The target is the putative pre-16S rRNA nuclease of a Candidatus Saccharibacteria bacterium.

Target sequence: MASTTMQTQINNIFGLDVGNKRVGIAMANTLARLSSPHITLVRDEEFWSKLDNLISEEMVSVLVVGLPRNLDGEDTAQTLATREFVAELKEHFSGEIVMQDEALTSIKAEQELSSRKTQFSKADIDSLAATYILDDYLNEMARG

Starting minibinder: MTDEEREEQRRRNAKFVAIIRRQVGAALDMMRERPELVTPEQADGLFEAVDEFAELLAEELAAQ

Computed backbone of the complex, before any changes:
Amino acid sequence: MASTTMQTQINNIFGLDVGNKRVGIAMANTLARLSSPHITLVRDEEFWSKLDNLISEEMVSVLVVGLPRNLDGEDTAQTLATREFVAELKEHFSGEIVMQDEALTSIKAEQELSSRKTQFSKADIDSLAATYILDDYLNEMARG
Amino acid sequence: MTDEEREEQRRRNAKFVAIIRRQVGAALDMMRERPELVTPEQADGLFEAVDEFAELLAEELAAQ
């Protein structure tokens, strides 16, 4: 077999839980296919430069963005805000961007952290919620 | 390929390997600390990932 670098066979992936003030980030790769929380970035003036640095440092080739909808599967104001974020994201990232339908991830994350007997922050909720988004994507990719 | 280009490629490969190793480690930590969040399919996939990583590393070394 002709030699192939690991970079062409394995994708490093960020999952993004986009909020108005913060973006929660989870990490995975197509080899392990189980995500973990990474970091939460504040959406301030330095947000895009910080995100670009993270993408470069972690050699990320795919971004999976959660697309929140209500329980009936209908768009909300947050759905539209997320679509606007993705439009801007495309100006900063030339790799693959996938929108993953997801509901209740922040609620699931808060319930999970509350079940732990340790303190947690809003940033912890956001990065854990991003793991639910990314894991759902990875599970759907594995089923084909 | 010059010696400088070969060394740069080695550095990039080492960085990529370090990232993958860290992510696999984080996934194993999640499985250990929060097993209720990990399905049997995800656990099986993680064990396969360890084997696949070893094969890819061996292929990379053999291609040098």

Every structure and every effect on binding described here is a computational prediction, not a measurement.

Round 1 makes two replacements in the binder's first helix, Ala26 to Asn and Met30 to His. The variant is predicted to bind the target better. Met30 rests on target Ser36, whereas the histidine ring also covers neighbouring Pro37, and a flat ring may suit this stretch of the target. Position 26 only grazes Ser36 either way. Nearby, binder Gln23 shifts its backbone hydrogen bonding from target Asn29 to Met27 and Leu34. Neither replacement can take sole credit, and both carry forward into the parent, the design that the next variant is built on and compared with.

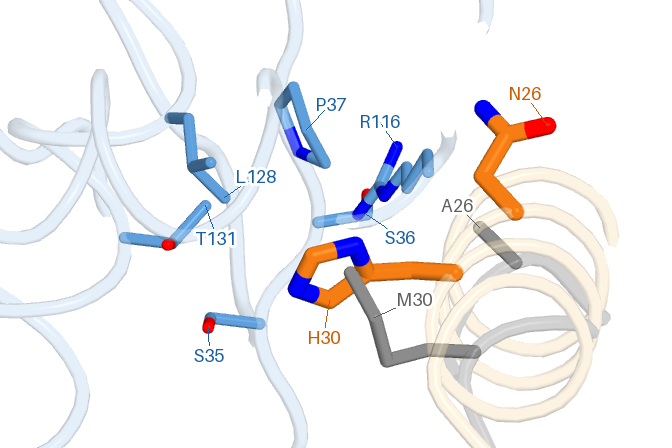
Met30 to His and Ala26 to Asn near target Ser36 and Pro37, with old side chains gray, new ones orange and target residues blue. Only one of the repeated predictions is pictured each time, with dashes for its possible hydrogen bonds; the text goes by what most predictions agree on, which may be fewer bonds.

Round 2 tries Phe16 to Gln in the first helix and Pro40 to Asp in the second: no predicted change in binding. Phe16 lies against target Ile10 and Met59. Glutamine keeps the Met59 contact and hydrogen bonds to target Asn12 and the Ile10 backbone, so polar bonds may make up for the lost ring. Neither residue at 40 engages the target. The parent stays.

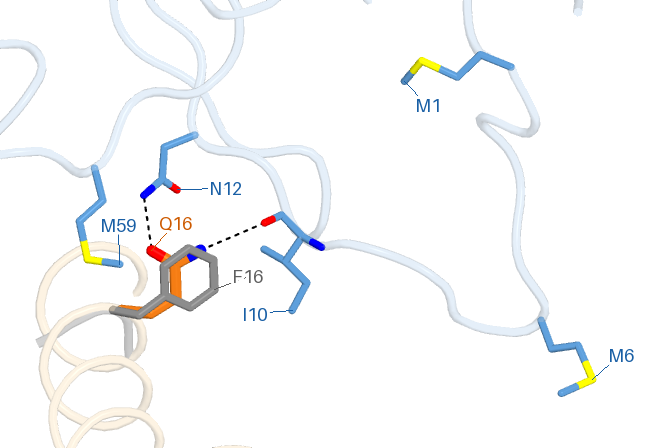
Phe16 to Gln beside target Ile10, Asn12 and Met59.

In round 3, Lys15 to Leu with Glu59 to Pro makes for a far worse predicted binder. In the parent, Lys15 leans on target Met59, and binder Glu59, in the second helix, just brushes target Ala2. The variant cannot be placed reliably, so its contacts are unknown. Proline lacks the backbone NH that a helix needs, which makes it a suspect. Both replacements are dropped.

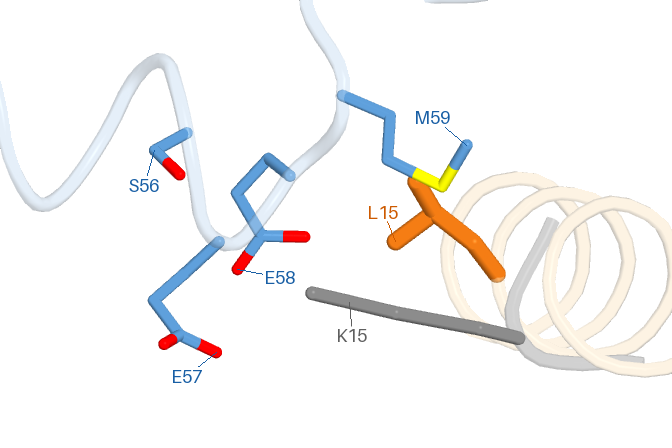
Lys15 to Leu, overlaid on the parent's pose, near target Glu57 and Met59.

Round 4 pairs Phe16 to Tyr with Ala63 to Asp, and the modelled complex weakens sharply, leaving no dependable binding position. Tyrosine adds a hydroxyl to the ring that sits against target Ile10 and Met59, where there may be no room for it. Ala63, at the end of the second helix, has no stable target contact, though an indirect effect is possible. The parent is retained.

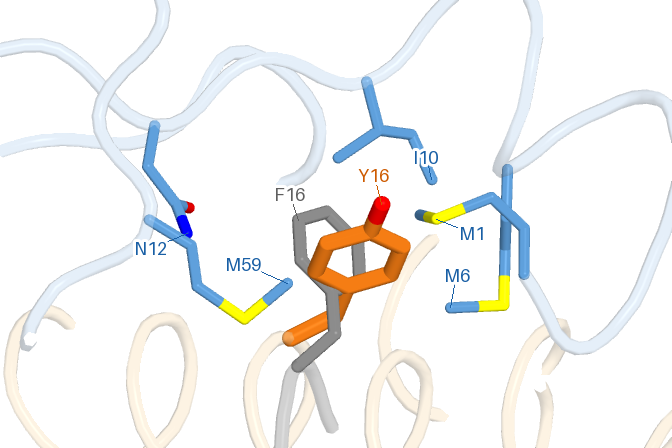
Phe16 to Tyr, overlaid on the parent's pose, with target Ile10, Asn12 and Met59.

Round 5 shortens two acids, Glu33 to Asp and Glu52 to Asp. This variant is predicted to bind worse. Glu33, late in the first helix, forms a salt bridge with target Arg116. Aspartate has the same charge but is a methylene shorter, and the bridge disappears. Position 52 still meets target Leu31, while binder Gln23 loses its bond to the target Leu34 backbone. Lost reach at 33 is a plausible cause, and the parent stands.

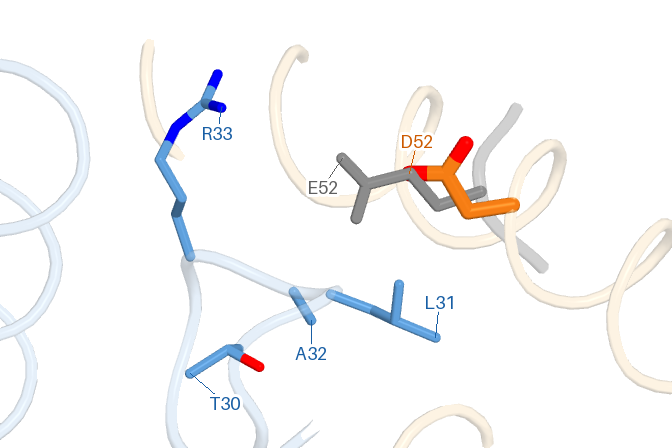
Glu52 to Asp beside target Leu31 and Ala32.

Round 6 changes the second helix with Phe53 to Tyr and Leu56 to Asp: no real change in predicted binding. Phe53 only skims target Leu31, while tyrosine settles against it, and binder Val50 picks up target Ala32. Aspartate, however, gives up the nonpolar contacts of Leu56 with target Met6 and Leu31. Gain and loss may cancel, and neither replacement is kept.

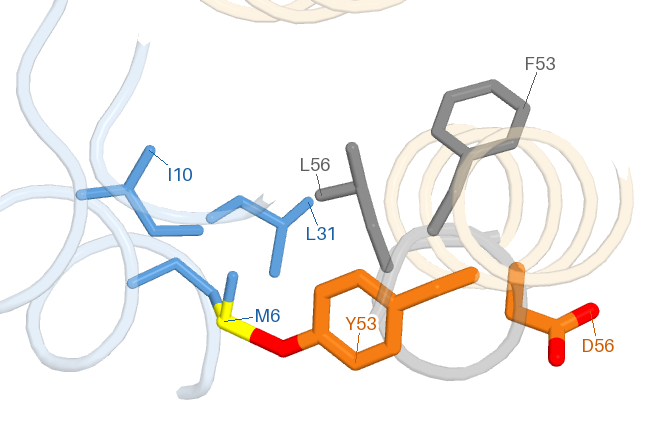
Phe53 to Tyr and Leu56 to Asp, with target Met6, Ile10 and Leu31.

In round 7, Leu46 to Gln with Phe53 to Tyr is predicted to make a better binder. Tyrosine now lies against target Ile10 as well as Leu31. Earlier in the same helix, glutamine keeps the leucine's contact with target Leu34 and adds Ala32, and binder Phe16 also reaches target Asn12. Fuller coverage of this largely nonpolar patch may explain the gain, though the shares of the two replacements are unknown. Both enter the parent.

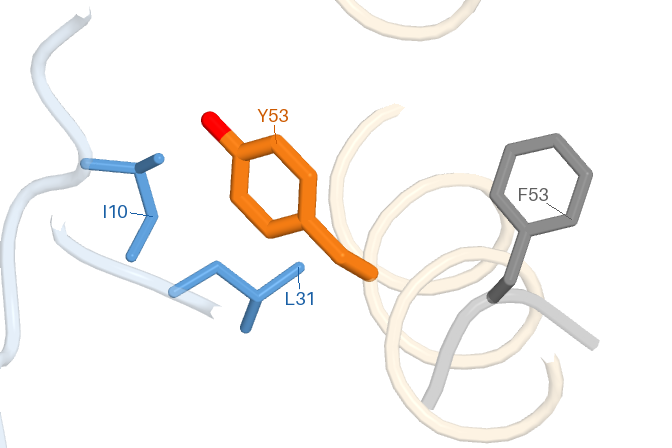
Phe53 to Tyr, with the old binder overlaid on the new pose, beside target Ile10 and Leu31.

Round 8 brings Phe16 to Asn, Pro35 to Gly and Gln42 to Phe, and the computed complex strengthens greatly. Asparagine gives up the ring's contact with target Ile10, but hydrogen bonds to Asn12 and stays against Met59. Gln42, early in the second helix, has no lasting target contact, whereas phenylalanine presses on target Leu34. Position 35, in the connecting loop, stays off the target. Elsewhere, binder Leu56 gains target Met6 and binder Gln46 loses Ala32.

Glutamine at 16 also bonded to Asn12 without a net gain, so that bond may not be the whole explanation. Covering a leucine with an aromatic ring could contribute, but no replacement is isolated. All three join the parent.

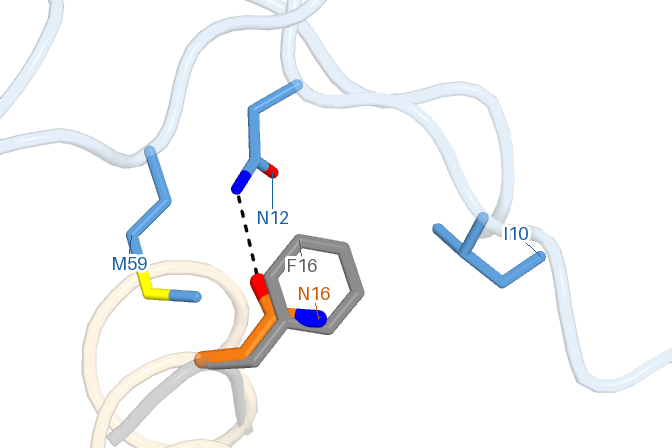
Phe16 to Asn among target Ile10, Asn12 and Met59.

Round 9 tests Ile19 to Lys and Phe42 to Val. The variant is expected to bind the target less well. Ile19, in the first helix, lies across target Glu58 and Met59. Lysine gains a salt bridge to target Glu57 but leaves Met59, and the smaller valine no longer reaches target Leu34. The new charge pair apparently does not repay the lost nonpolar contact, and the parent stays.

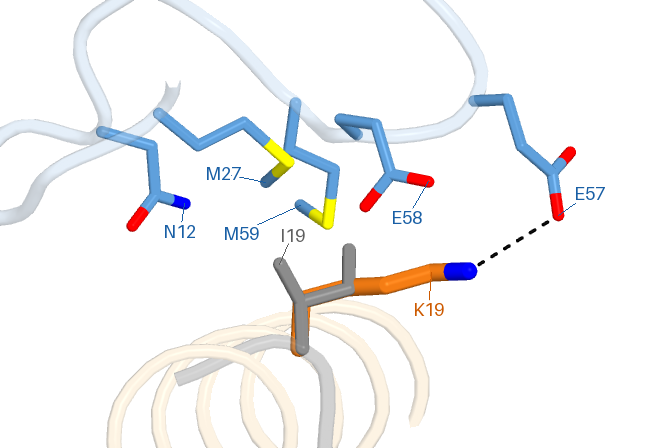
Ile19 to Lys near target Glu57, Glu58 and Met59.

Round 10 combines Ile19 to Glu, Glu33 to Trp and Arg34 to Asn: a far worse binder, by prediction, with no trustworthy placement. In the parent, Glu33 pairs with target Arg116, and Arg34, at the end of the first helix, pairs with target Glu112 and Asp135. Neutral side chains cannot form those salt bridges, and Glu19 would put an acid beside target Glu58. Any of these could hurt, and all are discarded.

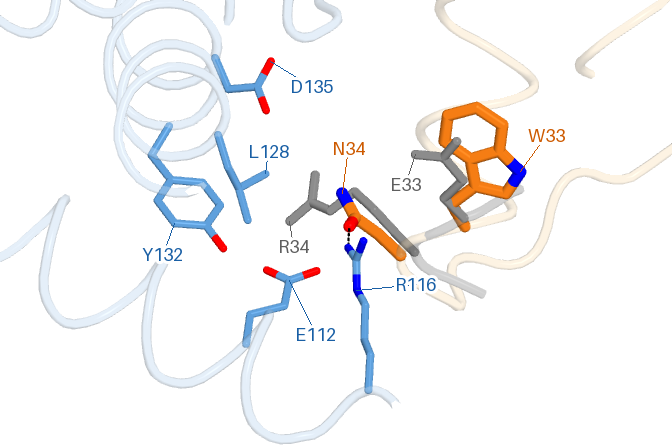
Arg34 to Asn and Glu33 to Trp, with target Glu112, Arg116 and Asp135.

In round 11, Arg22 to Glu with Ala49 to Val leaves predicted binding about the same. The charge reversal in the first helix removes a salt bridge to target Glu58. In the second helix, valine meets target Leu31 more fully than alanine does, but binder Val50 loses that same contact. The bridge seems dispensable, at least in this pairing. The parent is unchanged.

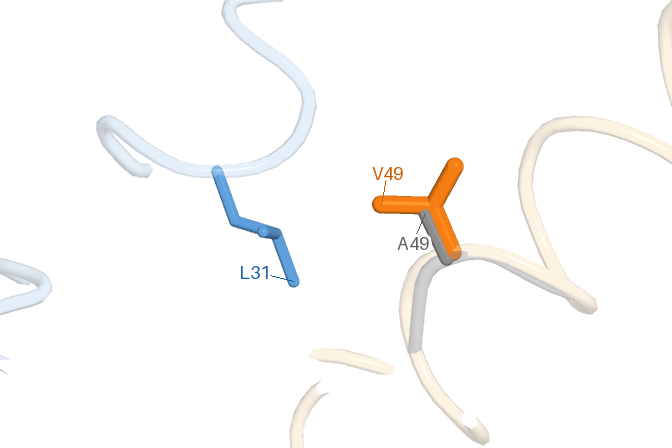
Ala49 to Val beside target Leu31.

Round 12 introduces Ile20 to His and Glu33 to Gln, and the predicted complex weakens greatly. Ile20, in the first helix, lightly touches target Ile10, Asn12, Asn29 and Leu31. Histidine presses on Ile10 and Asn29 and hydrogen bonds to Asn12, yet these added contacts bring no benefit overall. Uncharged Gln33 loses the salt bridge to target Arg116, and binder Val50 leaves target Leu31. The missing bridge, or the cost of burying a polar ring, may be responsible. Neither replacement is kept.

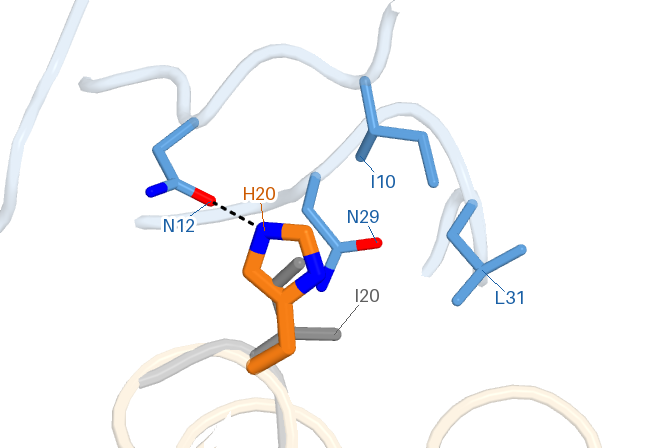
Ile20 to His among target Ile10, Asn12, Asn29 and Leu31.

Round 13 makes Arg21 to Tyr, Asn26 to Asp and Gln46 to Ile. The variant is predicted to bind about as well as the parent. Position 21 stays off the target, and position 26 still just skirts target Ser36. Isoleucine exchanges the firm contact of Gln46 with target Leu34 for glancing ones with Ala32 and Leu34. These positions appear tolerant, and the parent remains.

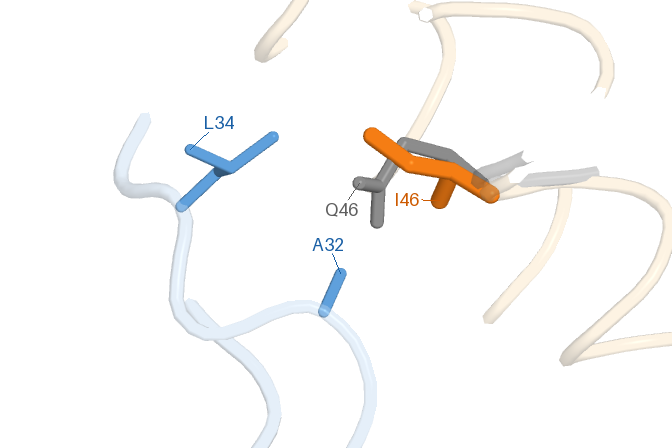
Gln46 to Ile next to target Ala32 and Leu34.

Round 14 tries Gln23 to Trp and Leu57 to His: a worse predicted binder. From the middle of the first helix, Gln23 hydrogen bonds to target Asn29 and Ser36 and to the backbone of Met27 and Leu34. Tryptophan spreads over target Asn12, Ile13, Phe14, Met27, Ala28 and Glu58 and bonds to Glu58, but loses the original network. An amide, which both donates and accepts hydrogen bonds, seems to fit here better than bulk does. Position 57 stays off the target, although its neighbour Leu56 loses target Met6. The parent stands.

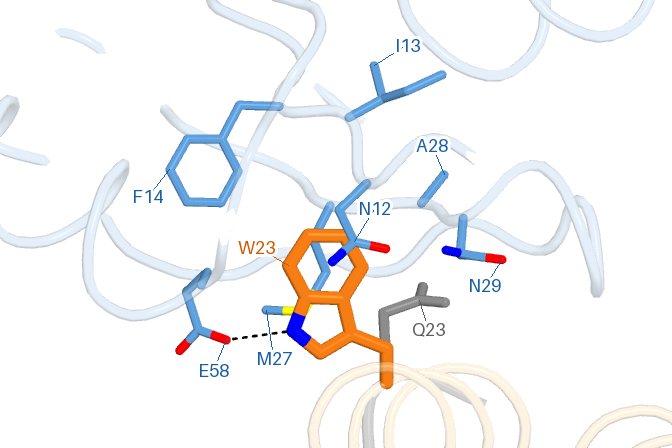
Gln23 to Trp, with target Phe14, Met27, Ala28, Asn29 and Glu58.

In round 15, Ala27 to Leu, Glu33 to Lys and Phe42 to Ile make for a far worse binder in the prediction. Leucine still touches target Leu34, but Ile42 does not, and binder Met31 and Gln46 lose it too. The larger residue at 27 may be holding its neighbours away. Lys33 also puts a positive charge where glutamate paired with target Arg116. Both sites are disturbed, so the blame cannot be divided, and the parent is retained.

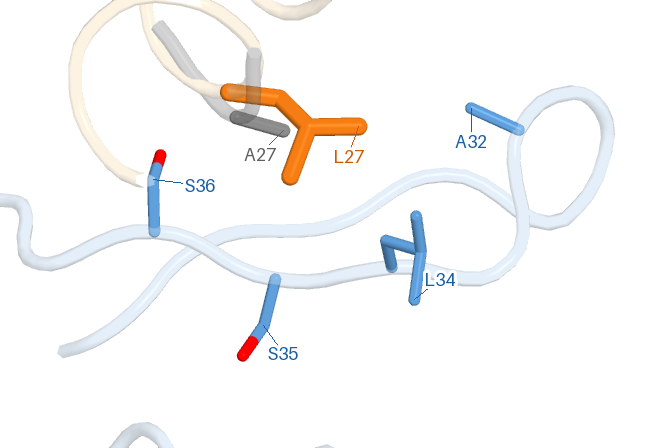
Ala27 to Leu near target Ala32, Leu34, Ser35 and Ser36.

With Lys15 to Leu and Phe42 to Tyr in round 16, the complex is expected to hold much as before. Leucine rests on target Met59 as lysine does, so the hydrocarbon part of the side chain seems sufficient. This points to Pro59 as the trouble in round 3, although the parent then was different. Tyr42 touches target Leu34 more lightly than phenylalanine, at no evident cost. Neither replacement is adopted.

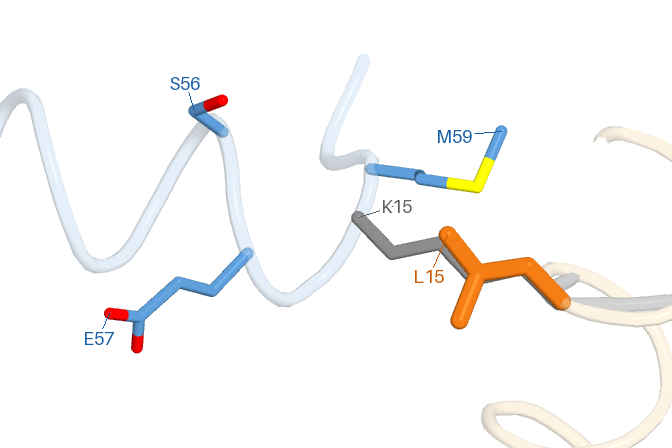
Lys15 to Leu beside target Ser56, Glu57 and Met59.

Round 17 makes Arg22 to Tyr, Ala49 to Phe and Leu57 to Pro. The variant is predicted to bind far worse, and its position on the target is uncertain. Tyrosine cannot keep the salt bridge to target Glu58, but round 11 tolerated that loss. Likelier causes are proline disrupting the second helix, or a large ring crowding the spot where Ala49 grazes target Leu31. The parent stays.

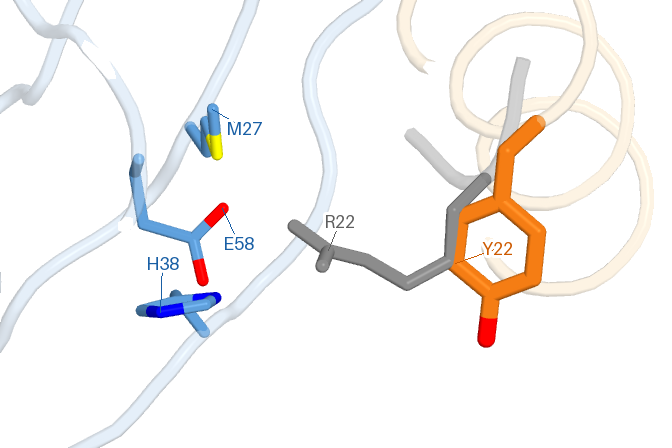
Arg22 to Tyr, overlaid on the parent's pose, with target Met27, His38 and Glu58.

Round 18 tests Arg12 to Gln, Asn26 to His and Ala49 to Glu: essentially no change in predicted binding. Before and after, these positions make only glancing contact with target Met59, Ser36 and Leu31, respectively. Binder Val50 loses target Leu31 without apparent penalty. The rim of the interface seems to accept varied chemistry, and the parent is kept.

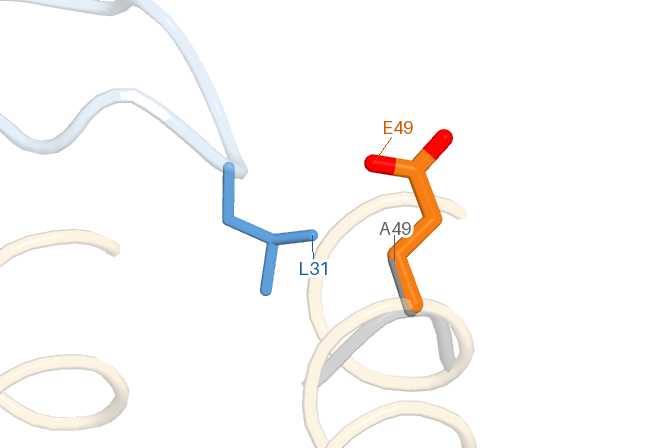
Ala49 to Glu beside target Leu31.

The best design overall is the round 8 variant, predicted to bind far better than the start. It carries Phe16 to Asn, Ala26 to Asn, Met30 to His, Pro35 to Gly, Gln42 to Phe, Leu46 to Gln and Phe53 to Tyr.

Final minibinder: MTDEEREEQRRRNAKNVAIIRRQVGNALDHMRERGELVTPEFADGQFEAVDEYAELLAEELAAQ

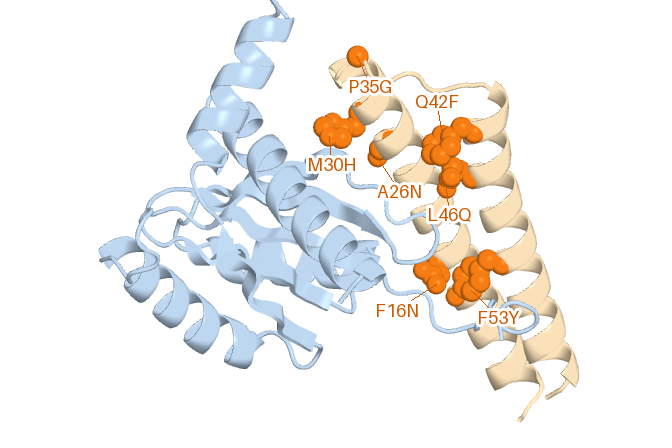
The whole final complex, with the target pale blue, the binder pale orange and side chains that differ from the start as orange spheres.

Because replacements came in groups, the lessons for single positions are inferences. Along the binder's first helix, the predictions favor an amide at 23 to bond with target Asn29, Ser36 and nearby backbone, a small amide at 16 facing target Asn12, and histidine at 30 over target Ser36 and Pro37. They favor nonpolar contact with target Met59, from isoleucine at 19 and either lysine or leucine at 15. At the helix end, they favor Glu33 opposite target Arg116, since every variant that changes it fares worse, and Arg34 opposite target Glu112 and Asp135.

The predictions also favor covering the target's nonpolar side chains: Leu34 with a small residue at binder position 27 and an aromatic ring at 42, and the patch around Met6 and Ile10 with binder Tyr53 and Leu56. Binder positions 12, 21 and 26 look permissive. The changes to avoid are proline late in the second helix, a charge at 19, a shortened, neutral or positive residue at 33, and bulky rings at 20 or 23, where extra contacts come with weaker predicted binding.